# Designing a minibinder for UPF0235 protein EU538_03895

The target is UPF0235 protein EU538_03895 from a Thorarchaeota archaeon.

Target sequence: MIDEAIWKGDAGTFVRVVVKTQSREEELIAGVLPRFVEINLHSPARKGKANKELLKRFSDVVGCMMSEIAIASGHKSPEKILLIAGRDAEEIREILLENV

Starting binder sequence: SEENEDLAEPAGKVLIRMVEAYSELRRAIREYPGADPGKRRRLQSFADRLGVLVKELFSIVNELDLQ

The predicted pose of the binder on its target:
């Protein structure tokens, strides 16, 4: 039902991301689109390497602790939903747009 | 065949529900009209502990994916 890239739920802020692995792009965030945030990762899509990179670098960009962010769904899919506890969706959106 | 990686999805669902419950509890404590300081303190202490468990569950969910 939710078809936005970034939205507020009772658990916190959710972000729908689409990841591209084995990317040579330096910037984590390739774009903030209406329905998802495009993400560049250097790591391959296996054994959680890309997911580990995603969580570390995304948390650094938005300024949260690793204990406040997780992949809530889509662990095996290029399309994932991240949960960031205790943050506002508008705040997260502004940060991501500033880091495109 | 990939059982550890499959556990991350259901654990992520549990995490969502636990954070929702934690948030609801904190909101209730903040908006509770009762004035009993002892009961309020006891419920706040429980909420603090639940917050610690939520943070631990974040770590667990992330670790399940790294196997």
């Amino acid at each position: 039902m939710i078809d936005e890239a970034i939205w507020k739920g009772d658990a916190g802020t959710f972000v729908r991301v689409v990841v591209k692995t084995q990317s040579r792009e330096e910037e984590l965030i390739a774009g903030v689109l209406p329905r998802f945030v495009e993400i560049n990762l250097h790591s391959p899509a296996r054994k959680g390497k890309a997911n580990k990179e995603l969580l570390k670098r995304f948390s650094d960009v938005v300024g949260c602790m690793m204990s406040e962010i997780a992949i809530a769904s889509g662990h095996k899919s290029p399309e994932k939903i991240l949960l960031i506890a205790g943050r506002d969706a508008e705040e997260i959106r502004e940060i991501l747009l500033e880091n495109v | 065949s990939e059982e550890n990686e499959d556990l991350a999805e259901p654990a992520g669902k549990v995490l969502i529900r636990m954070v929702e419950a934690y948030s609801e509890l904190r909101r209730a404590i903040r908006e509770y009209p009762g004035a009993d300081p002892g009961k309020r303190r006891r419920l706040q202490s429980f909420a603090d502990r639940l917050g610690v468990l939520v943070k631990e569950l974040f770590s667990i969910v992330n670790e399940l994916d790294l196997q």

All structures and binding effects described here are predicted by computation, and none has been measured.

## The target's D10 loop and the binder's helices

With the binder mutation Y22->A, is binding to the target tightened or loosened?

Result: Tightened relative to the starting design, by the look of the prediction. Y22, in binder helix 1, has no lasting contact with the target, whereas A22 rests against target D10. The binder also shifts: its E5 reaches target H75, its V19 meets target G9, and its K13 forms a backbone hydrogen bond with target A72. Meanwhile, binder I16 leaves target F14 and binder D65 leaves target N51. The gain may owe more to this repositioning than to alanine's own contact. The variant becomes the reference, the best design so far, on which further mutations are made and judged.

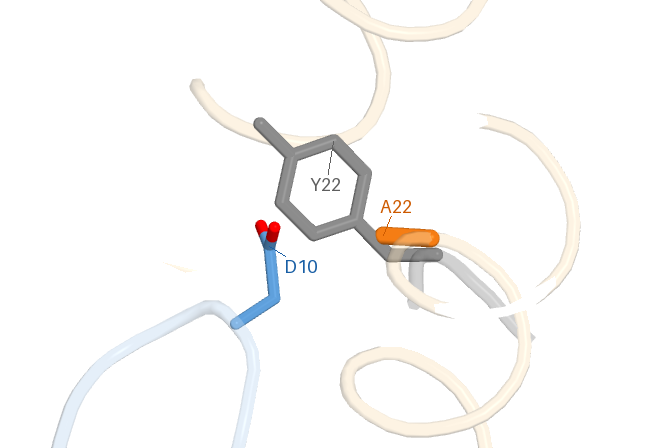
Y22->A beside target D10, with the old binder laid onto the new pose, the old side chain in gray, the new one in orange and the target residue in blue. Only one of the repeated predictions is pictured each time, with dashes for its possible hydrogen bonds; a bond that most other predictions lack is treated as absent in the text.

Is the interaction with the target likely to be reinforced by E5->N, D6->R, A8->H and N62->F together?

Result: No, it is predicted to be severely undermined, and the binder cannot be placed reliably. In the reference, binder E5, D6 and A8 gather around target H75 and K76, with D6 forming a salt bridge to K76. On helix 2, N62 hydrogen-bonds to the backbone of target M66 and I69. Arginine could repel K76, and a phenylalanine side chain cannot make those hydrogen bonds, but no single mutation can be blamed.

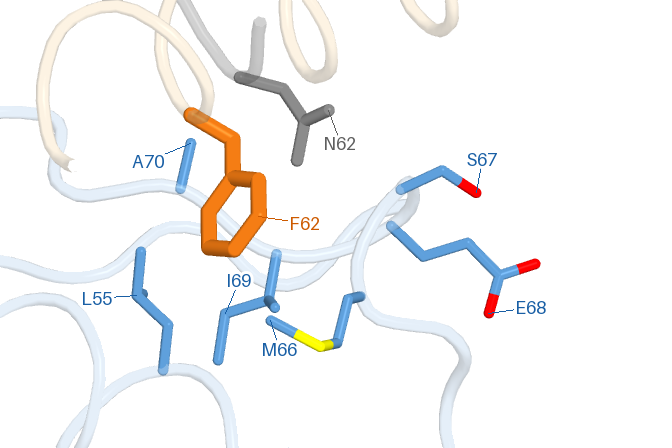
N62->F with target L55 and the stretch from M66 to A70.

Does the R26->H variant hold on to the target more tightly?

Result: Seemingly not; its predicted grip loosens greatly. R26, in binder helix 1, forms a salt bridge with target D10, and with histidine there, no dependable bound arrangement emerges. Histidine is shorter and mostly uncharged at neutral pH, so it probably cannot replace arginine as the aspartate's partner.

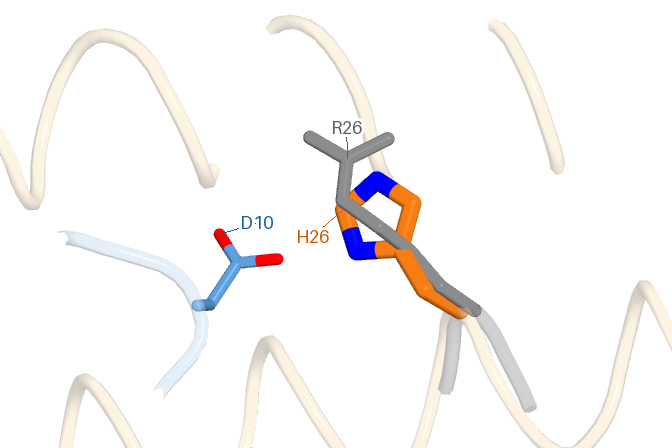
R26->H near target D10, with the variant laid onto the earlier design's pose.

## Along binder helix 2

With D65->N, is binding to the target tightened or loosened?

Result: Tightened, according to the prediction. Binder N65 does what D65 does, lying against target L55 and I71 and hydrogen-bonding to target H75 and the I71 backbone. Elsewhere, binder E5 stops packing against target H75 and K76, and binder K13 loses its backbone bond to target A72. The contacts therefore do not explain the gain. One possibility is that a neutral amide is easier than a carboxylate to shield from water beside nonpolar side chains. This variant, carrying A22 and N65, becomes the reference.

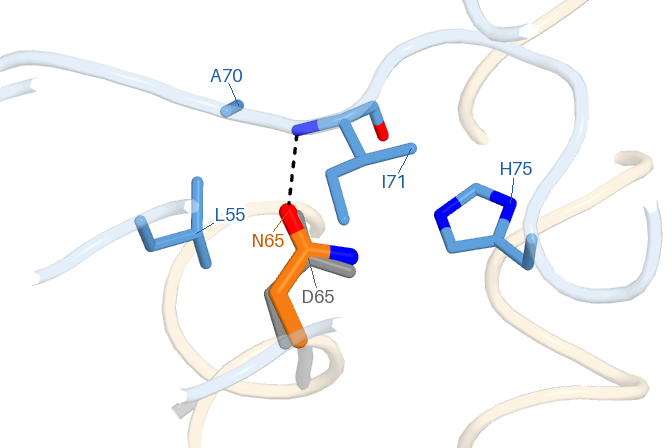
D65->N among target L55, A70, I71 and H75.

Is the interaction likely to be reinforced by K39->A?

Result: No, it is expected to stay much as it is. Neither lysine nor alanine at this helix 2 position keeps in contact with the target, so removing the charge apparently costs the interface nothing. The reference retains K39.

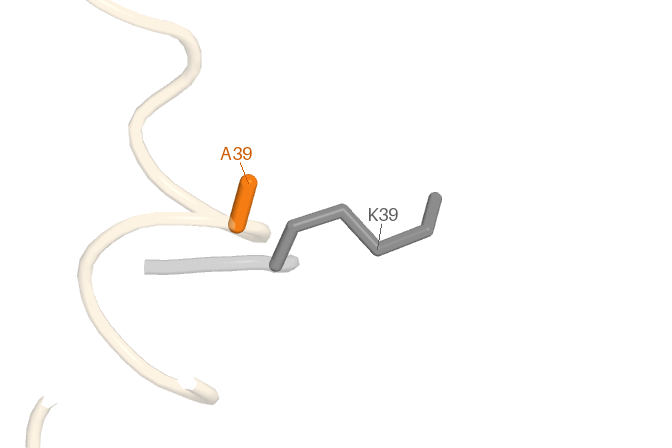
K39->A, with no target residue near enough to be drawn.

## Helix 1 against target G9, D10 and F14

Does the V19->Q variant hold on to the target more tightly?

Result: Seemingly not; its modelled grip stays similar. Binder V19 nestles against target G9, D10 and F14. Glutamine lies against D10, F14 and L83 and adds hydrogen bonds to the backbone of target D10 and A11. Binder I16 regains target F14, but binder S23 trades its hydrogen bond to the D10 backbone for simple packing. Gains and losses may cancel, particularly as an amide must give up bonds to water to enter an interface. V19 stays.

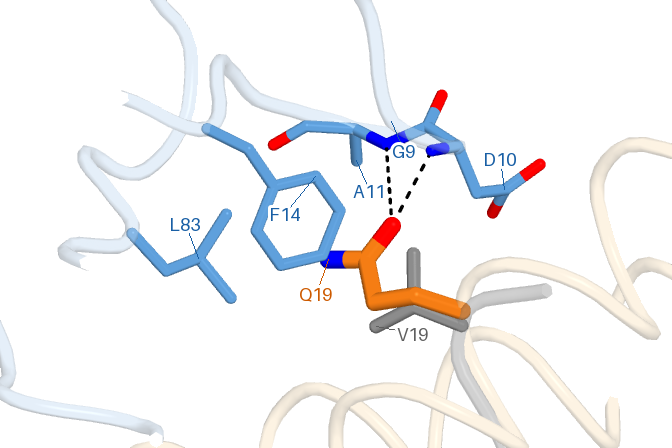
V19->Q with target G9, D10, A11, F14 and L83.

With E2->D, G12->F, V19->F and A22->L combined, is binding tightened or loosened?

Result: Loosened sharply in the prediction, which finds no convincing way to seat the binder. All these positions lie on helix 1. In the reference, E2 forms a salt bridge with target K76, G12 grazes target A72, and V19 and A22 sit against target D10. The variant shortens the acid and enlarges the other side chains. Crowding is a plausible cause, although the individual effects cannot be separated.

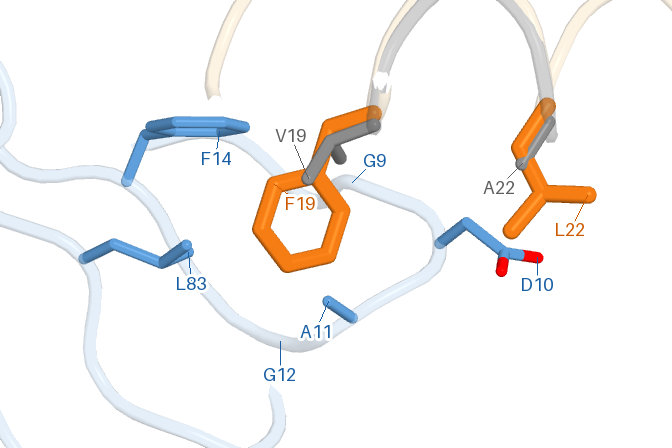
V19->F and A22->L near target G9 to G12, F14 and L83, with the variant laid onto the earlier design's pose.

## Helix 2 positions 39 and 58

Is the interaction likely to be reinforced by K39->F?

Result: No, the computed binding is left about as it is. Like lysine and alanine, phenylalanine finds no steady partner on the target. The backbone of binder Q67, at the end of the chain, gains a hydrogen bond to target K52, without evident benefit. The mutation is not carried forward.

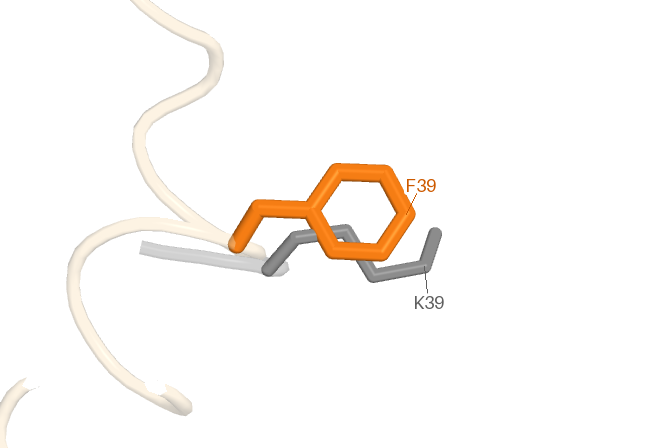
K39->F, with no target residue within drawing distance.

Does the F58->L variant hold on to the target more tightly?

Result: Seemingly not; its grip is predicted to be far looser. Binder F58 spreads across target E68, I69, A70, L83 and A85, a largely nonpolar patch formed mostly by strands. Leucine keeps A70, L83 and A85 but misses E68 and I69, and binder N62 no longer leans on target S67. New contacts from binder E5 to target H75 and K76, and from binder V54 to target A11, do not compensate. Hydrophobicity alone seems insufficient here, and the breadth of the aromatic ring probably matters.

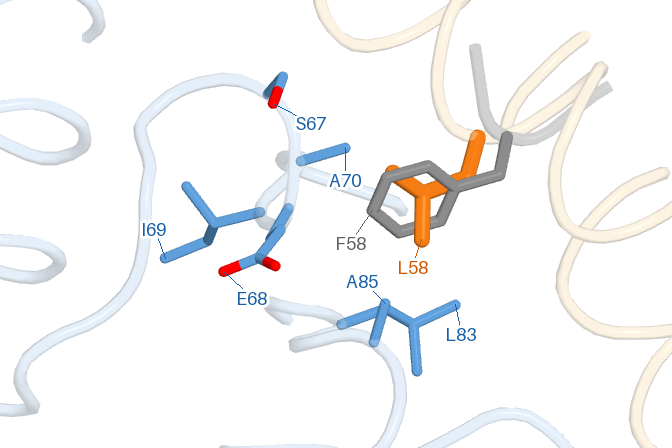
F58->L against target S67 to A70, L83 and A85.

## Helix 1 beside target D10 and A72

With A22->Y, which restores the starting residue, is binding tightened or loosened?

Result: Seemingly neither, as modelled. Binder Y22 now touches target D10, just as alanine does. Binder S23 gains packing against D10, while binder V19 draws away from target G9 and D10. Since tyrosine fits in this setting, the earlier gain from Y22->A is hard to attribute simply to removing bulk, and may depend on the accompanying shift of the binder. The reference keeps A22.

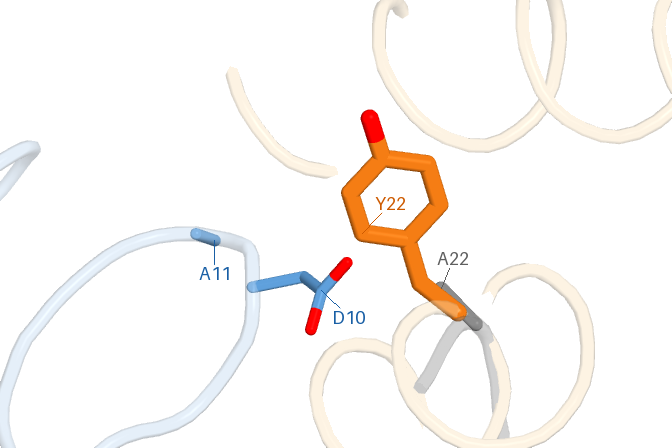
A22->Y beside target D10 and A11.

Is the interaction likely to be reinforced by G12->W?

Result: No, it is expected to be badly undermined, with no trustworthy placement of the binder. Binder G12 only brushes target A72, but little contact need not mean spare room. Glycine probably lets helix 1 pass close to the target strand, where a bulky indole would force the two apart. This also fits the earlier variant containing G12->F.

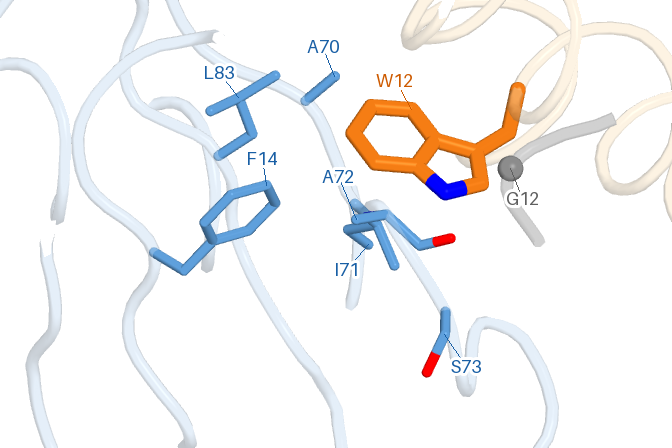
G12->W with target F14, A70 to S73, and L83.

Does the R26->A variant hold on to the target more tightly?

Result: Seemingly not; its computed grip loosens. The salt bridge from binder R26 to target D10 gives way to a glancing contact, and binder V19 also loses its packing against D10. The setback is clear, though smaller than with histidine, and again suggests that the charge pair is valuable.

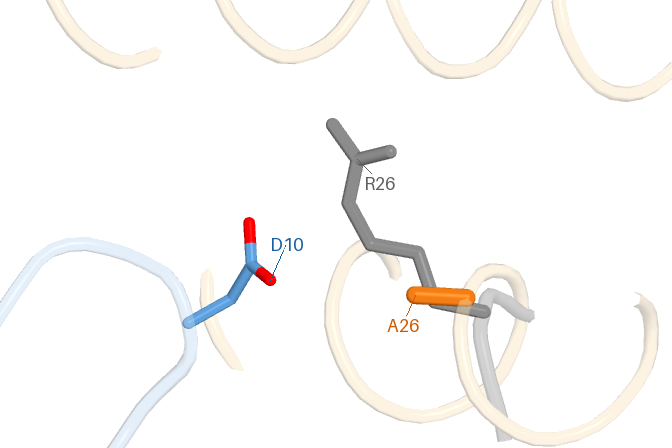
R26->A beside target D10.

## Polar contacts at target D10 and from I71 to K76

With D6->N, K13->Q, R26->Y and N65->R together, is binding tightened or loosened?

Result: Greatly loosened, to judge by a prediction that yields no reliable complex. The variant removes the charges that pair binder D6 with target K76 and binder R26 with target D10. It also puts a long cation where binder N65 bonds to target I71 and H75, and replaces binder K13, which just skims target A72 and S73. Losing R26 probably contributes, given the single mutations there, but the share of the others is unknown.

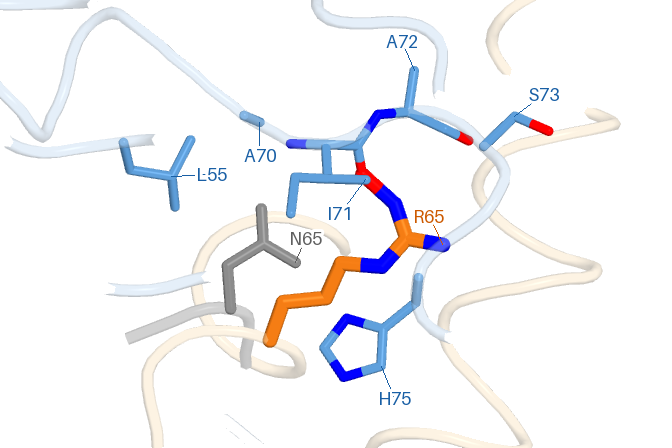
N65->R among target L55, A70 to S73, and H75.

Is the interaction likely to be reinforced by R26->N?

Result: No, the prediction has it strongly undermined. Binder N26 makes no sustained contact with the target, so the salt bridge to target D10 goes unreplaced. Histidine, alanine and asparagine all lack arginine's reach and dependable positive charge, which probably explains their shared loss. The contacts leave it unclear why alanine costs least.

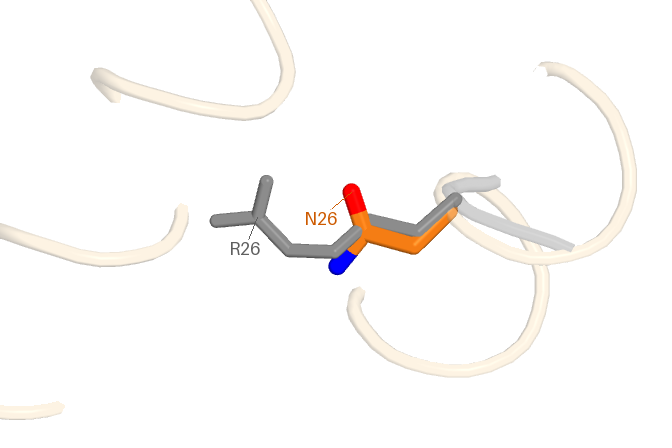
R26->N, with the old binder laid onto the new pose and no target residue close enough to be drawn.

## The start of helix 1 and the target's H75 loop

Does the E9->M variant hold on to the target more tightly?

Result: Seemingly not; its modelled grip loosens drastically, and its position on the target becomes uncertain. Binder E9 lies against target S73 and hydrogen-bonds to the backbone of target G74 and H75, as well as to the H75 side chain. A carboxylate suits a loop that offers hydrogen-bond donors. Methionine has similar length but is a poor acceptor, so it presumably cannot anchor the helix there.

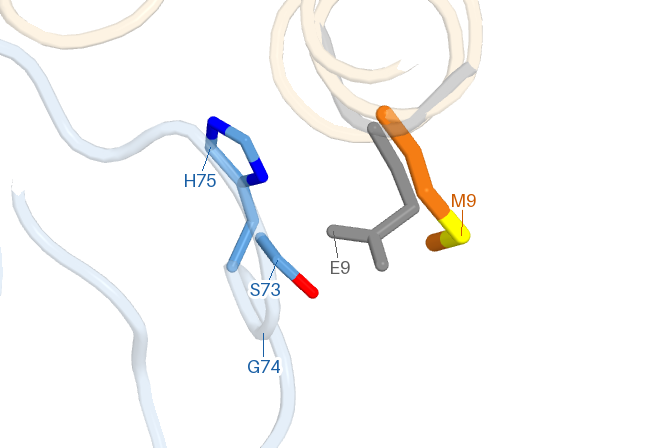
E9->M next to target S73, G74 and H75.

With E5->M, P10->S, V54->I and S59->A combined, is binding tightened or loosened?

Result: Tightened, going by the prediction. On helix 1, E5's hydrogen bond to target N51 is exchanged for M5 packing against target K76. On helix 2, V54 lightly touches target A11, and I54 extends that faint contact to D10. Binder positions 10 and 59 have no persistent target contact before or after. Elsewhere, binder E2 gains packing against K76, and the binder Q67 backbone bonds to target K52. Methionine may suit the lysine's hydrocarbon stem, and P10->S and S59->A may steady the helices, but none was tried alone. All four mutations enter the reference.

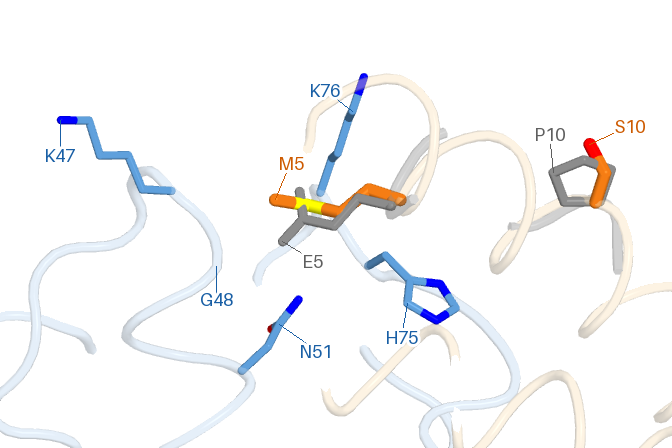
E5->M and P10->S with target K47, G48, N51, H75 and K76.

## The interface as a whole

This last variant is the best overall and is predicted to bind far better than the starting design. It carries E5->M, P10->S, Y22->A, V54->I, S59->A and D65->N.

Final binder sequence: SEENMDLAESAGKVLIRMVEAASELRRAIREYPGADPGKRRRLQSFADRLGVLIKELFAIVNELNLQ

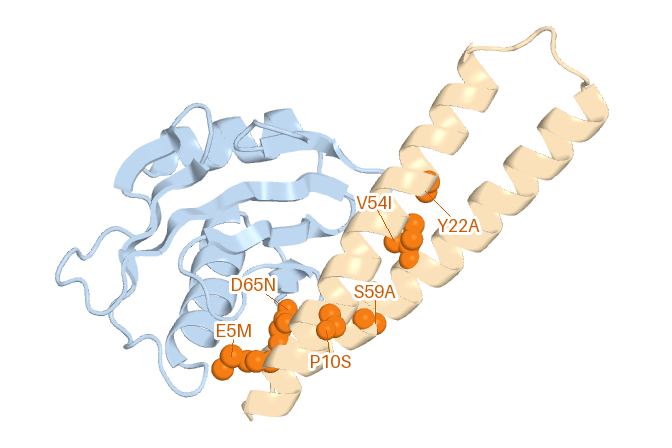
The whole final complex, with the target in pale blue, the binder in pale orange and the side chains that differ from the start as orange spheres.

On binder helix 1, the predictions favor glutamate at 9 to hydrogen-bond with target G74 and H75, arginine at 26 to pair with target D10, and tiny glycine at 12, where the helix passes target A72. Binder E2 and D6 form salt bridges with target K76, though neither was changed alone. On helix 2, they favor phenylalanine at 58 to cover the patch around target I69, A70 and L83, and neutral asparagine over aspartate at 65. Binder N62 adds hydrogen bonds to the target backbone, but its separate value is untested.

Binder position 19 accepts valine or glutamine, position 22 accepts alanine or, in the later setting, tyrosine, and position 39 is indifferent to the replacements tried. The predictions argue against bulk at 12, trading the ring at 58 for leucine, a nonpolar substitute at 9, and giving up the long, positive side chain at 26.